Fitting a helical minibinder to a DUF2849 protein

How does a small helical protein hold on to a surface where oily side chains lie among charged ones? It has to cover leucine, isoleucine and proline while leaving the nearby arginines and aspartates with either a polar partner or access to water. That is the problem posed by this site on a DUF2849 domain-containing protein from Myxococcota. The structures here are computed, and every effect on binding is a prediction drawn from them, with nothing measured.

The target sequence, possibly one domain of the protein: MANWIVTANRLSDGAVVYLRGDRGWTGDLQQARSLGDAQAADDLLAWARGQEAVICDPYLSEVGVEGARLIPLTARERIRAEGPRPTLQRLGYLPEREAAPARAAVG

The starting binder, 87 residues long: GFSEEEKEFLREISEDYRSYLALRKGLKEARRFTPEAAIEIVKRLGDKGTLKQLKGFLNFQSMLSKMSKEDYSVLIKLIHEFLKKRR

Predicted structure:
């Protein structure tokens, strides 16, 4: 069963953003409104396309669902959602975050 | 060489990096590239290379703004190595 979210880039700062259920834009994929119904997804995208003053290039992105988590399904969407660091860590190019208290928030 | 996962990752980031460099160079030369100009270009052209380059620029810029110097240094070296091997 496909699940869909709306994503775009915010014009003020270029940030990757996701459309919430309250029609706000968030940088956190996990706060995105996900839809299993294709027509509802298309309707939400059509609304997003009218937000030209705030965002650019809105499109539907398919996501997986694992428990409560939304999962990017392509390398491109994973990079957009979480940046390159988790992949670089997994591939061995960056160390795991060290046990320094000040940086625990960044995964 | 690179594994398939490494290739997928580096391919995507390298495309955005190239777009970033291309538009950044134009900004440096023009001195007046602004977000409004970028928006207008997208609205007028709505087309092929320019829209793709703007998307790549924004994606890479967004990613850059959230990276440490150390992470950036590692990533850039890796991108350059990937691009060299394709030659």
């Amino acid at each position: 069963m496909a699940n869909w979210i709306v994503t775009a880039n915010r014009l003020s700062d270029g940030a990757v953003v996701y459309l919430r259920g309250d029609r706000g834009w968030t940088g956190d994929l996990q706060q995105a409104r996900s839809l299993g119904d294709a027509q509802a997804a298309d309707d939400l995208l059509a609304w997003a396309r009218g937000q030209e003053a705030v965002i650019c290039d809105p499109y539907l992105s398919e996501v997986g669902v694992e428990g409560a988590r939304l999962i990017p399904l392509t390398a491109r969407e994973r990079i957009r959602a979480e940046g390159p660091r988790p992949t670089l860590q997994r591939l061995g190019y960056l160390p795991e975050r060290e046990a320094a208290p000040a940086r625990a928030a960044v995964g | 060489g690179f594994s398939e996962e490494e290739k997928e990752f580096l391919r995507e980031i390298s495309e955005d990096y190239r777009s970033y460099l291309a538009l950044r160079k134009g900004l440096k030369e023009a001195r007046r590239f602004t977000p409004e100009a970028a928006i207008e270009i997208v609205k007028r052209l709505g087309d092929k290379g320019t829209l793709k380059q703007l998307k790549g620029f924004l994606n890479f810029q967004s990613m850059l703004s959230k990276m440490s110097k150390e992470d950036y240094s590692v990533l850039i070296k890796l991108i350059h190595e990937f691009l060299k091997k394709r030659r």

The binder's first and fourth helices meet a largely helical stretch of the target, from Ala75 to Leu94. Its second and third helices reach the target's strands and loops around Asn9, Leu11 and Asp57. Each step mutates the incumbent, meaning the best design so far, and is judged against it.

Relative to the starting design, is the M63K variant a tighter or a looser binder?

Result: Looser, by prediction. Met63, in the binder's third helix, rests against the target's Pro84, and lysine keeps that contact. A proline ring offers nothing to a positive charge, so the likely cost is bringing a charged group to a nonpolar spot.

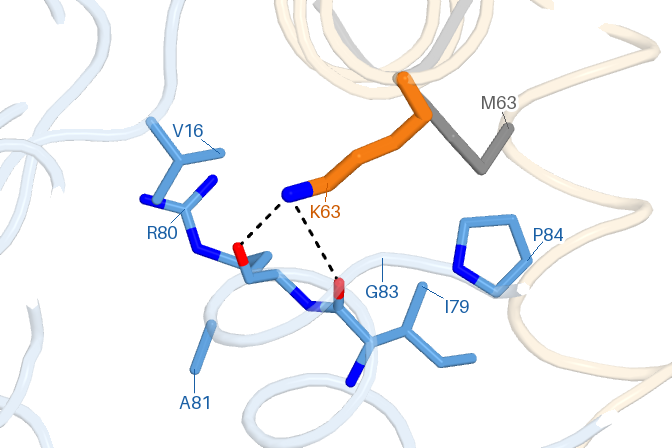
M63K near the target's Ile79, Arg80 and Pro84, with the old side chain gray, the new one orange and target residues blue. Dashes in these pictures mark polar contacts in a single prediction; the description keeps to bonds found in a majority of the models.

Is the F9I/S62L variant worth pursuing for binding?

Result: No, it is predicted to bind far worse, and no reliable complex emerges. The binder's Phe9, in the first helix, normally lies among the target's Ile79, Pro84, Thr87 and Leu88, while its Ser62, in the third, hydrogen bonds to the target's Val16 backbone. Isoleucine offers less surface than the ring, and a leucine side chain cannot hydrogen bond. Either loss could be responsible.

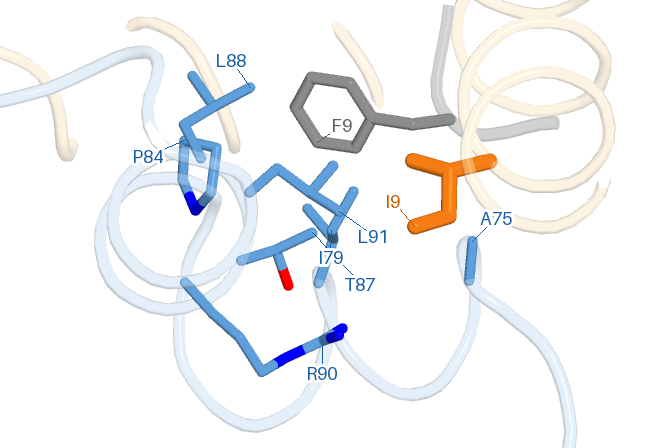
F9I among the target's Ile79, Pro84, Thr87 and Leu88.

Assume E6Y/S62N is introduced. Is binding predicted to drop?

Result: Yes, it is predicted to drop. In the binder's first helix, Tyr6 touches the target's Leu91 and Tyr93 and hydrogen bonds to the latter, just as Glu6 does. Its Asn62 preserves the bond to the target's Val16 backbone. Elsewhere, the binder's Glu5 gains a salt bridge to target Arg78 but leaves Leu91, and the binder's Leu75 leaves target Leu88. The lost packing may matter, though neither mutation can be singled out.

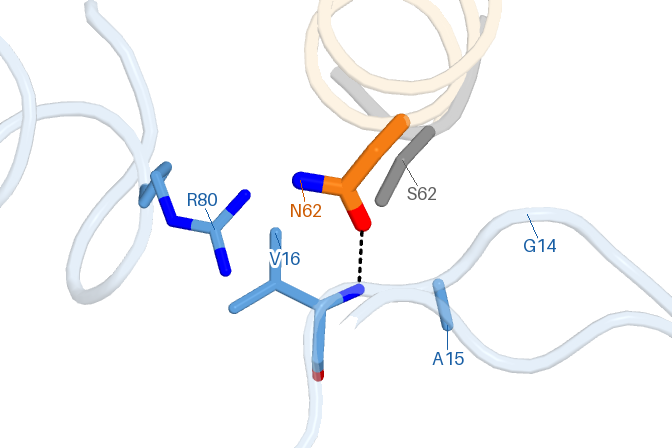
S62N beside the target's Gly14, Ala15, Val16 and Arg80.

Does E8Q/I13Y make a tighter or a looser binder than the incumbent?

Result: Much looser, in the prediction. Both mutations lie in the binder's first helix. Gln8 only grazes the target's Ala75, which Glu8 leans on, while Tyr13 takes over from Ile13 against the target's Ile79. The binder's Phe9 and Leu75 lose contact with the target's Pro84 and Leu88, respectively. The bulkier tyrosine may be prying this nonpolar cluster apart, but it is not tested alone.

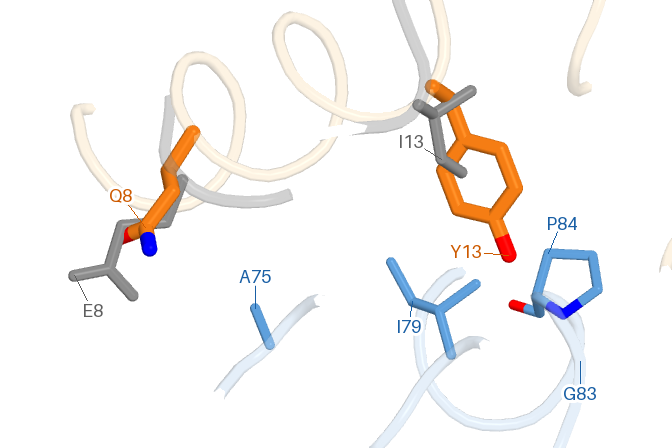
I13Y and E8Q near the target's Ala75, Ile79 and Pro84.

Is L78Y worth pursuing?

Result: No, its predicted binding is worse. Leucine and tyrosine at this position in the binder's fourth helix both touch the target's Tyr93. Farther away, some packing is gained, but the binder's Asn59 loses its hydrogen bond to target Asn9, and contacts with target Gly14 and Leu94 lapse. The larger ring seems to disturb the overall fit without finding a new partner.

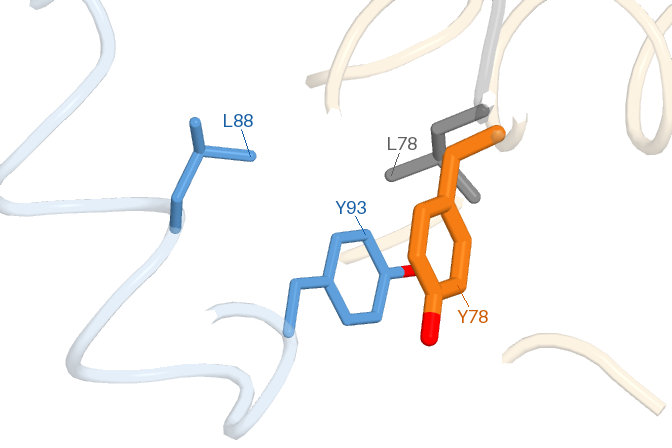
L78Y beside the target's Leu88 and Tyr93.

Suppose the binder carries S62W/V74Y. Is binding expected to fall?

Result: Yes, the predicted fall is large, and the binder has no dependable placement. In the incumbent, Ser62 sits against the target's Ala15 and the Val16 backbone, and Val74, in the fourth helix, nestles against the target's Tyr93 and Leu94. Putting large rings in both places plausibly causes crowding, though there is no trustworthy structure to confirm it.

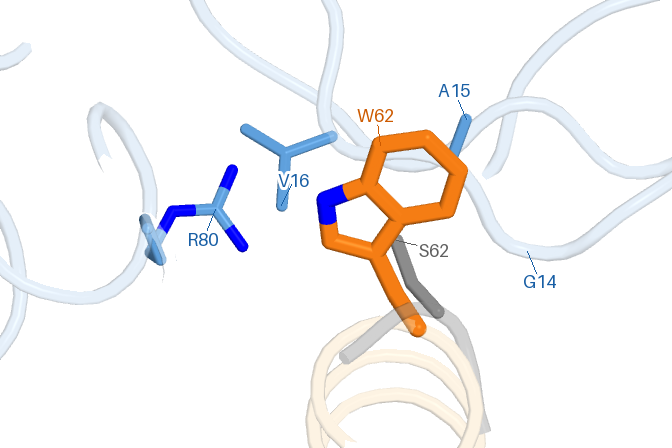
S62W near the target's Gly14, Ala15, Val16 and Arg80.

Compared with the incumbent, is E8Y/F9E/S62A/D71R tighter or looser?

Result: Far looser by prediction, again without a credible complex. The binder's Phe9 gives way to a charge in mostly nonpolar surroundings, and its Asp71, in the fourth helix, trades a salt bridge with target Arg85 for a like charge. Position 62 loses its hydroxyl, and position 8 brings a ring toward target Ala75. Several of these look costly, and their shares cannot be separated.

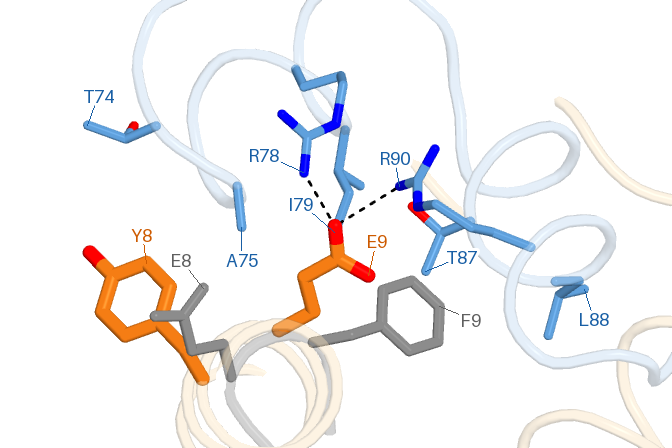
F9E and E8Y near the target's Ala75, Ile79, Thr87 and Leu88.

Is V74Y on its own worth pursuing?

Result: No, it is predicted to bind far worse. The binder's Val74 touches both Tyr93 and Leu94 of the target, whereas tyrosine keeps only Leu94. The binder's neighboring Leu75 also comes away from target Leu88. This mutation is therefore enough for a large predicted loss without S62W, probably because the ring is too big to let the fourth helix settle.

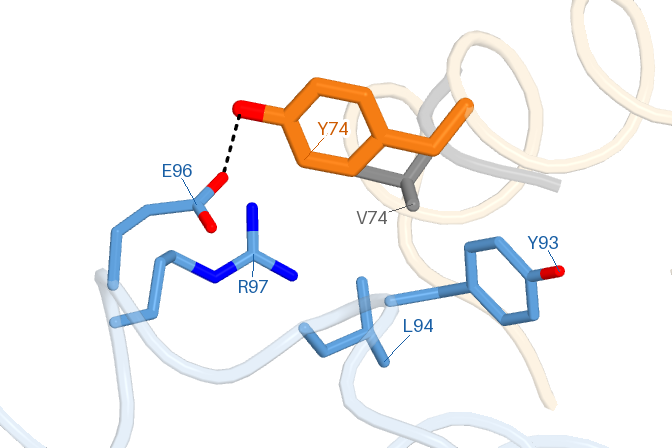
V74Y beside the target's Tyr93 and Leu94.

Assume E5D/N59T is introduced. Does predicted binding drop?

Result: Yes, it does. The binder's Glu5, in the first helix, forms a salt bridge with target Arg90 and lies against Leu91. The shorter aspartate loses the bridge and hardly reaches the leucine. In the third helix, Asn59 hydrogen bonds to the target's Asn9 and Arg80, but threonine holds only Asn9. Each mutation gives up an arginine partner, suggesting that reach matters as well as polarity.

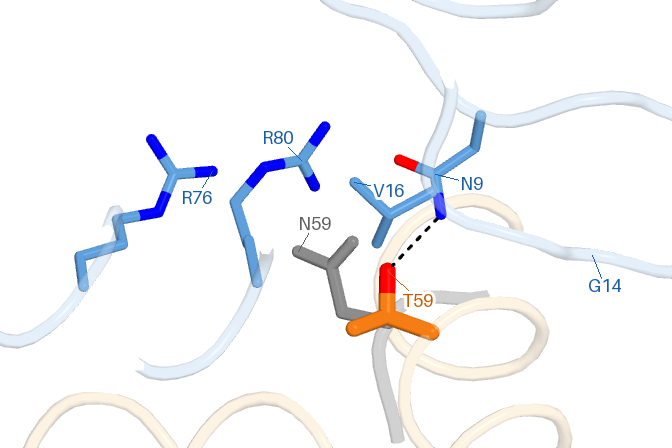
N59T near the target's Asn9 and Arg80.

Is the F9Y variant a tighter or a looser binder than the incumbent?

Result: Looser, according to the prediction. The binder's Tyr9 keeps the phenylalanine's contacts with target Ile79, Pro84, Thr87 and Leu88, and adds a hydrogen bond to the Pro84 backbone. However, the binder's Glu5 and Glu6 both lose their packing against target Leu91. The new bond apparently does not repay the cost of accommodating a hydroxyl here.

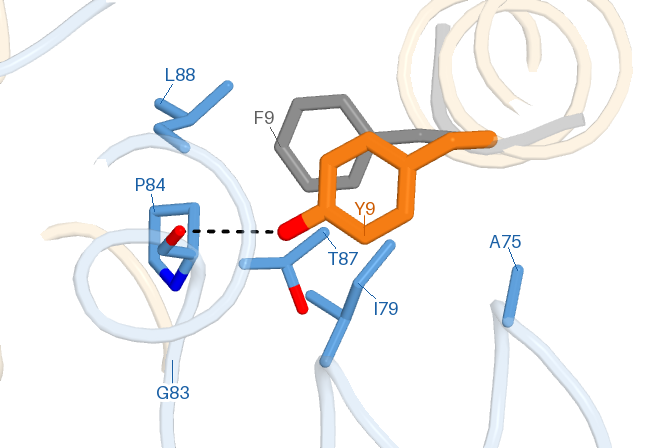
F9Y among the target's Ile79, Pro84, Thr87 and Leu88.

Is M63V worth pursuing for binding?

Result: Yes, it is predicted to bind better, and it becomes the incumbent. Valine keeps the methionine's contact with the target's Pro84, and the binder's Ile13 now reaches that proline too. Methionine, lysine and valine all touch the same residue, so contact alone cannot explain their order. A compact, uncharged side chain may let the helices close more snugly around the ring.

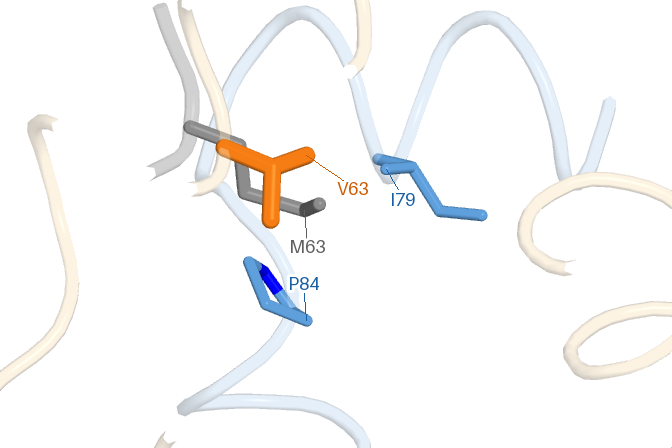
M63V beside the target's Ile79 and Pro84.

With I13T/D71W added to the new incumbent, is binding predicted to drop?

Result: Yes, steeply. The binder's Ile13 covers target Ile79 and Pro84, but threonine only brushes Ile79. Its Trp71 spreads over the target's Arg85, Leu88, Gln89 and Tyr93 through Pro95, at the price of the aspartate's salt bridge to Arg85. Meanwhile the binder's Val74 leaves target Leu94, and its Leu75 leaves Leu88. The tryptophan's broad contact does not appear to make up for what the pair gives away.

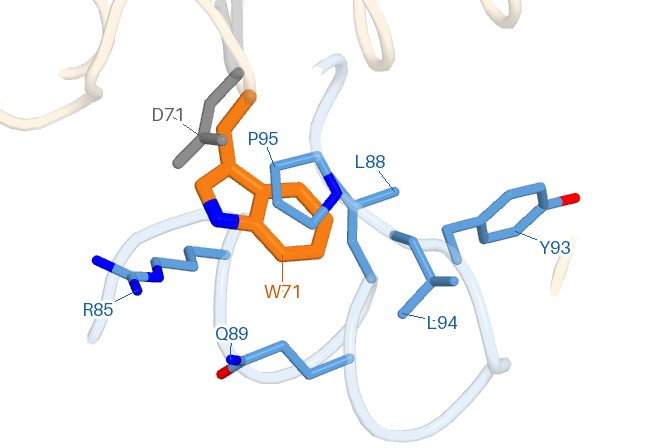
D71W near the target's Arg85, Leu88, Tyr93 and Leu94, with the old binder superimposed on the new pose.

Relative to the incumbent, is I41Y/S62N tighter or looser?

Result: Tighter, by prediction, and both mutations are carried forward. Since M63V, the binder's Ser62 only skims the target's Gly14 to Val16. The longer asparagine packs against Val16 and hydrogen bonds with its backbone and with target Arg80. The binder's Pro35 and Glu36 also replace its Ile39 against target Leu11. Position 41, in the second helix, has no lasting target contact before or after. Asn62 is thus the more visible explanation, but it also appears in the weaker E6Y/S62N variant, so its value may depend on context, and Tyr41 could contribute indirectly.

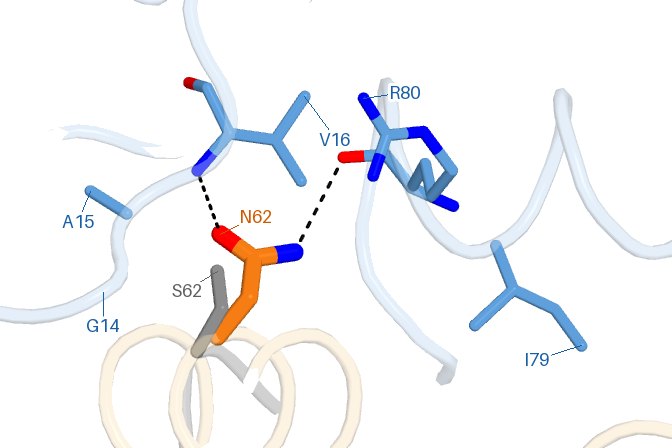
S62N near the target's Gly14, Val16 and Arg80.

Is E12R/D16G/E36G/L58P worth pursuing?

Result: No, predicted binding is far worse, with no convincing arrangement of the two proteins. The incumbent's Glu12 and Asp16, in the first helix, both form salt bridges with target Arg76, and the variant removes both acids. The binder's Glu36 and Leu58 normally touch target Leu11 and Asn9, respectively. Glycine and proline also tend to destabilize helices, so the binder's own fold may suffer.

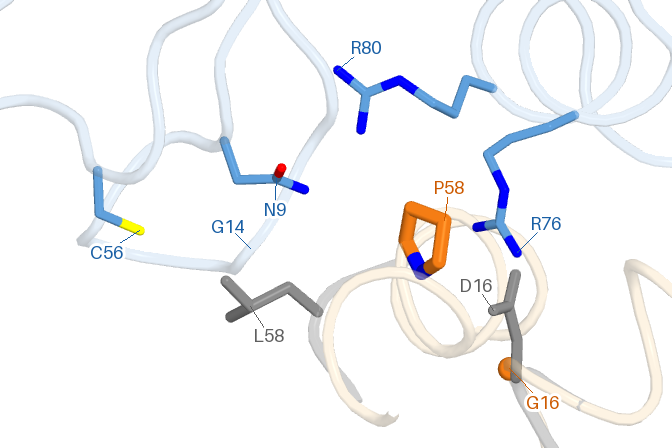
L58P and D16G near the target's Asn9, Gly14 and Arg76, with the variant superimposed on the earlier design's pose.

Assume E12R/D71A is introduced. Is binding expected to weaken?

Result: Yes, a large drop is predicted. The binder's Arg12 still touches target Arg76, but now sets positive charge beside positive charge where there was a salt bridge. Its Ala71 keeps contact with target Leu94 and loses the bridge to Arg85. Both changes work against the target's arginines, a likely reason for the loss, though the pair does not show which costs more.

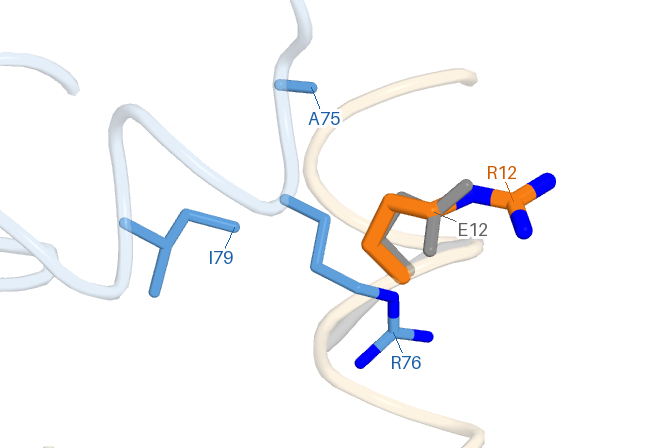
E12R beside the target's Ala75, Arg76 and Ile79.

Does E36A/N62L/D71L/V74I bind more tightly or more loosely than the incumbent?

Result: Much more loosely, as modelled, and the binder shifts on the target. Its Leu62 touches target Arg80 without the asparagine's hydrogen bonds, and its Leu71 touches Leu88 and Leu94 with no bridge to Arg85. The binder's Ile74 moves from target Tyr93 and Leu94 to Pro95, while its Ala36 scarcely meets Leu11. Swapping polar groups for hydrocarbon may remove the interactions that keep the helices aligned.

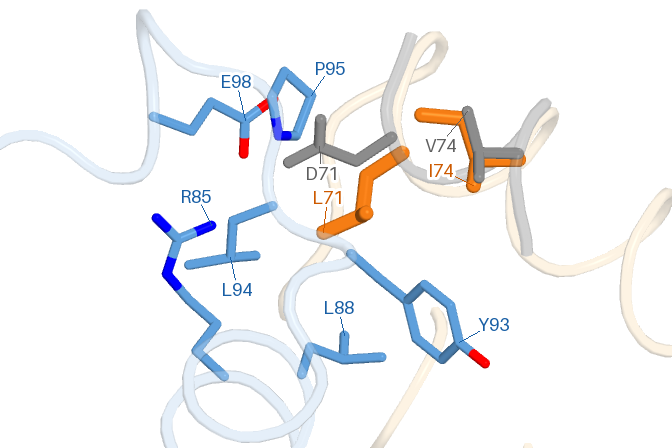
D71L and V74I near the target's Arg85, Leu88, Leu94 and Pro95, with the old binder superimposed on the new pose.

Is F2W/E12D/P35W/L75S worth pursuing?

Result: No, it is expected to bind far worse. The binder's position 2, in a loop, hardly touches target Tyr93 with either ring, and its Asp12 retains the bridge to Arg76. In the second helix, Trp35 gives up the proline's contact with target Leu11 but hydrogen bonds to the Asp13 backbone. The binder's Ser75 barely reaches target Pro84 and Leu88, which leucine covers, and its Ile13 leaves Ile79. Thinner nonpolar packing is a plausible cause, although no single mutation is isolated.

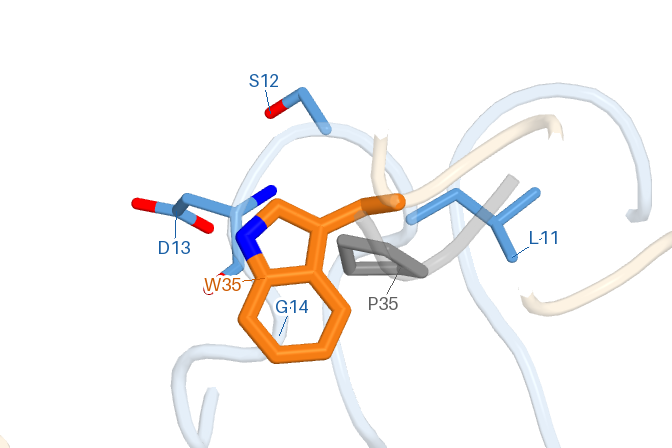
P35W near the target's Leu11, Asp13 and Gly14, with the old binder superimposed on the new pose.

Suppose D16M/I39L/K55T/D71E is introduced. Is binding predicted to drop?

Result: No, it is predicted to rise, and this variant becomes the incumbent. The binder's Met16 exchanges a salt bridge with target Arg76 for packing against Ile79, and its Leu39, in the second helix, touches target Leu11 where isoleucine touches Cys56. In the third helix, Thr55 replaces the lysine's salt bridge to target Asp57 with a hydrogen bond and also meets Asn9. The binder's Glu71 keeps the bridge to target Arg85 and the contact with Leu94.

The predicted gain comes even though the binder's Glu12 also loses its bridge to target Arg76 and its Asn62 loses the bond to the Val16 backbone. Closer packing may outweigh these losses, but the credit belongs to the mutations as a group.

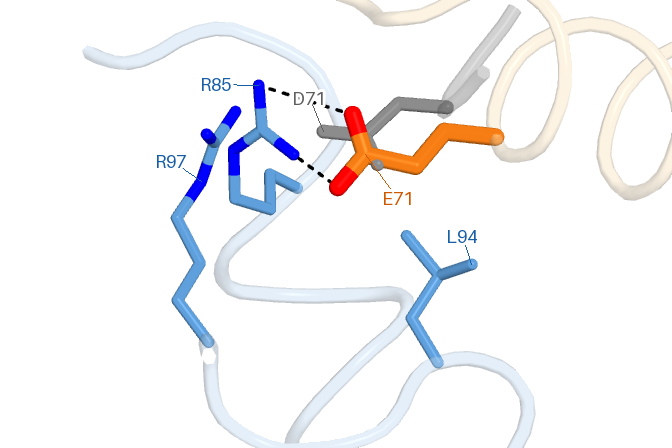
D71E beside the target's Arg85 and Leu94.

Relative to this incumbent, is F9W/P35L/E36P/L78Y tighter or looser?

Result: Looser, by prediction. The binder's Trp9 keeps the phenylalanine's partners and adds a hydrogen bond to target Thr87. Its Leu35 holds target Leu11 and Asp13 but loses Gly14, Pro36 is as marginal a contact as Glu36, and Tyr78 stays against target Tyr93. The binder's third helix loses packing against target Cys56 and Gly14. L78Y alone weakened predicted binding earlier and may do so here, so this variant gives no separate verdict on Trp9.

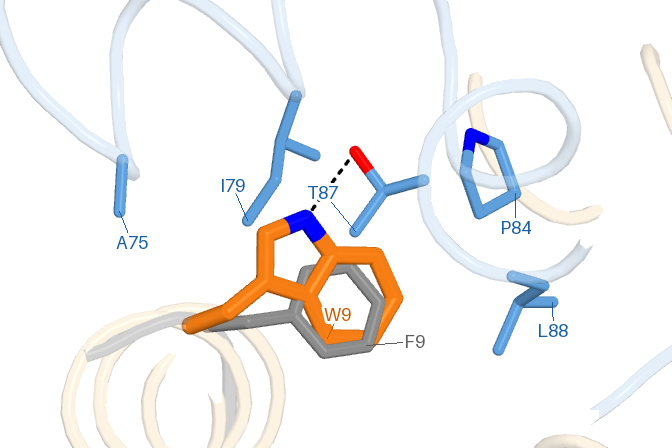
F9W among the target's Ile79, Pro84, Thr87 and Leu88.

The best design overall is therefore the incumbent carrying D16M/I39L/I41Y/K55T/S62N/M63V/D71E. It is predicted to bind far better than the start, and its interface is modelled with confidence.

Its sequence: GFSEEEKEFLREISEMYRSYLALRKGLKEARRFTPEAALEYVKRLGDKGTLKQLTGFLNFQNVLSKMSKEEYSVLIKLIHEFLKKRR

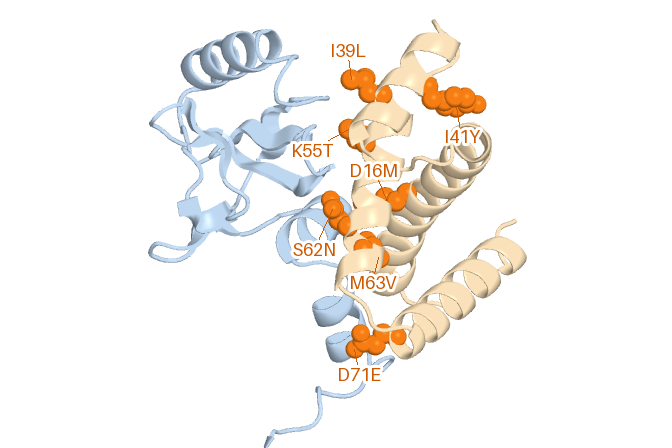
The whole final complex, with the target pale blue, the binder pale orange and side chains that differ from the start shown as orange spheres.

What, then, does this target want? The predictions favor close nonpolar packing over its Ile79, Pro84 and Leu88, supplied by the binder's Phe9, Ile13, Met16, Val63, Met67 and Leu75. Phenylalanine is preferred to tyrosine at binder position 9, and valine to methionine or lysine at 63. Against the target's Tyr93 and Leu94, the binder's modestly sized Val74 and Leu78 each fare better than tyrosine. The binder's Pro35 and Leu39 cover target Leu11, and its Leu54 and Leu58 extend the packing to target Cys56, Asn9 and Gly14.

Around that packing, the predictions favor acids at binder positions 5 and 71, facing target Arg90 and Arg85, with the binder's Glu6 bonding to Tyr93. Neutral polar side chains suit the third helix, where Thr55 bonds to target Asp57, Asn59 to Asn9 and Arg80, and Asn62, in the best design, to the Gly14 backbone. Salt bridges to the target's Arg76 and Asp57 appear dispensable when other contacts replace them.

The predictions argue against large rings at binder positions 74 and 78 and against lysine beside the target's Pro84. On the weaker evidence of combined mutations, they also disfavor positive charge facing the target's arginines, small polar residues at binder positions 13 and 75, and nonpolar replacements at 62 and 71.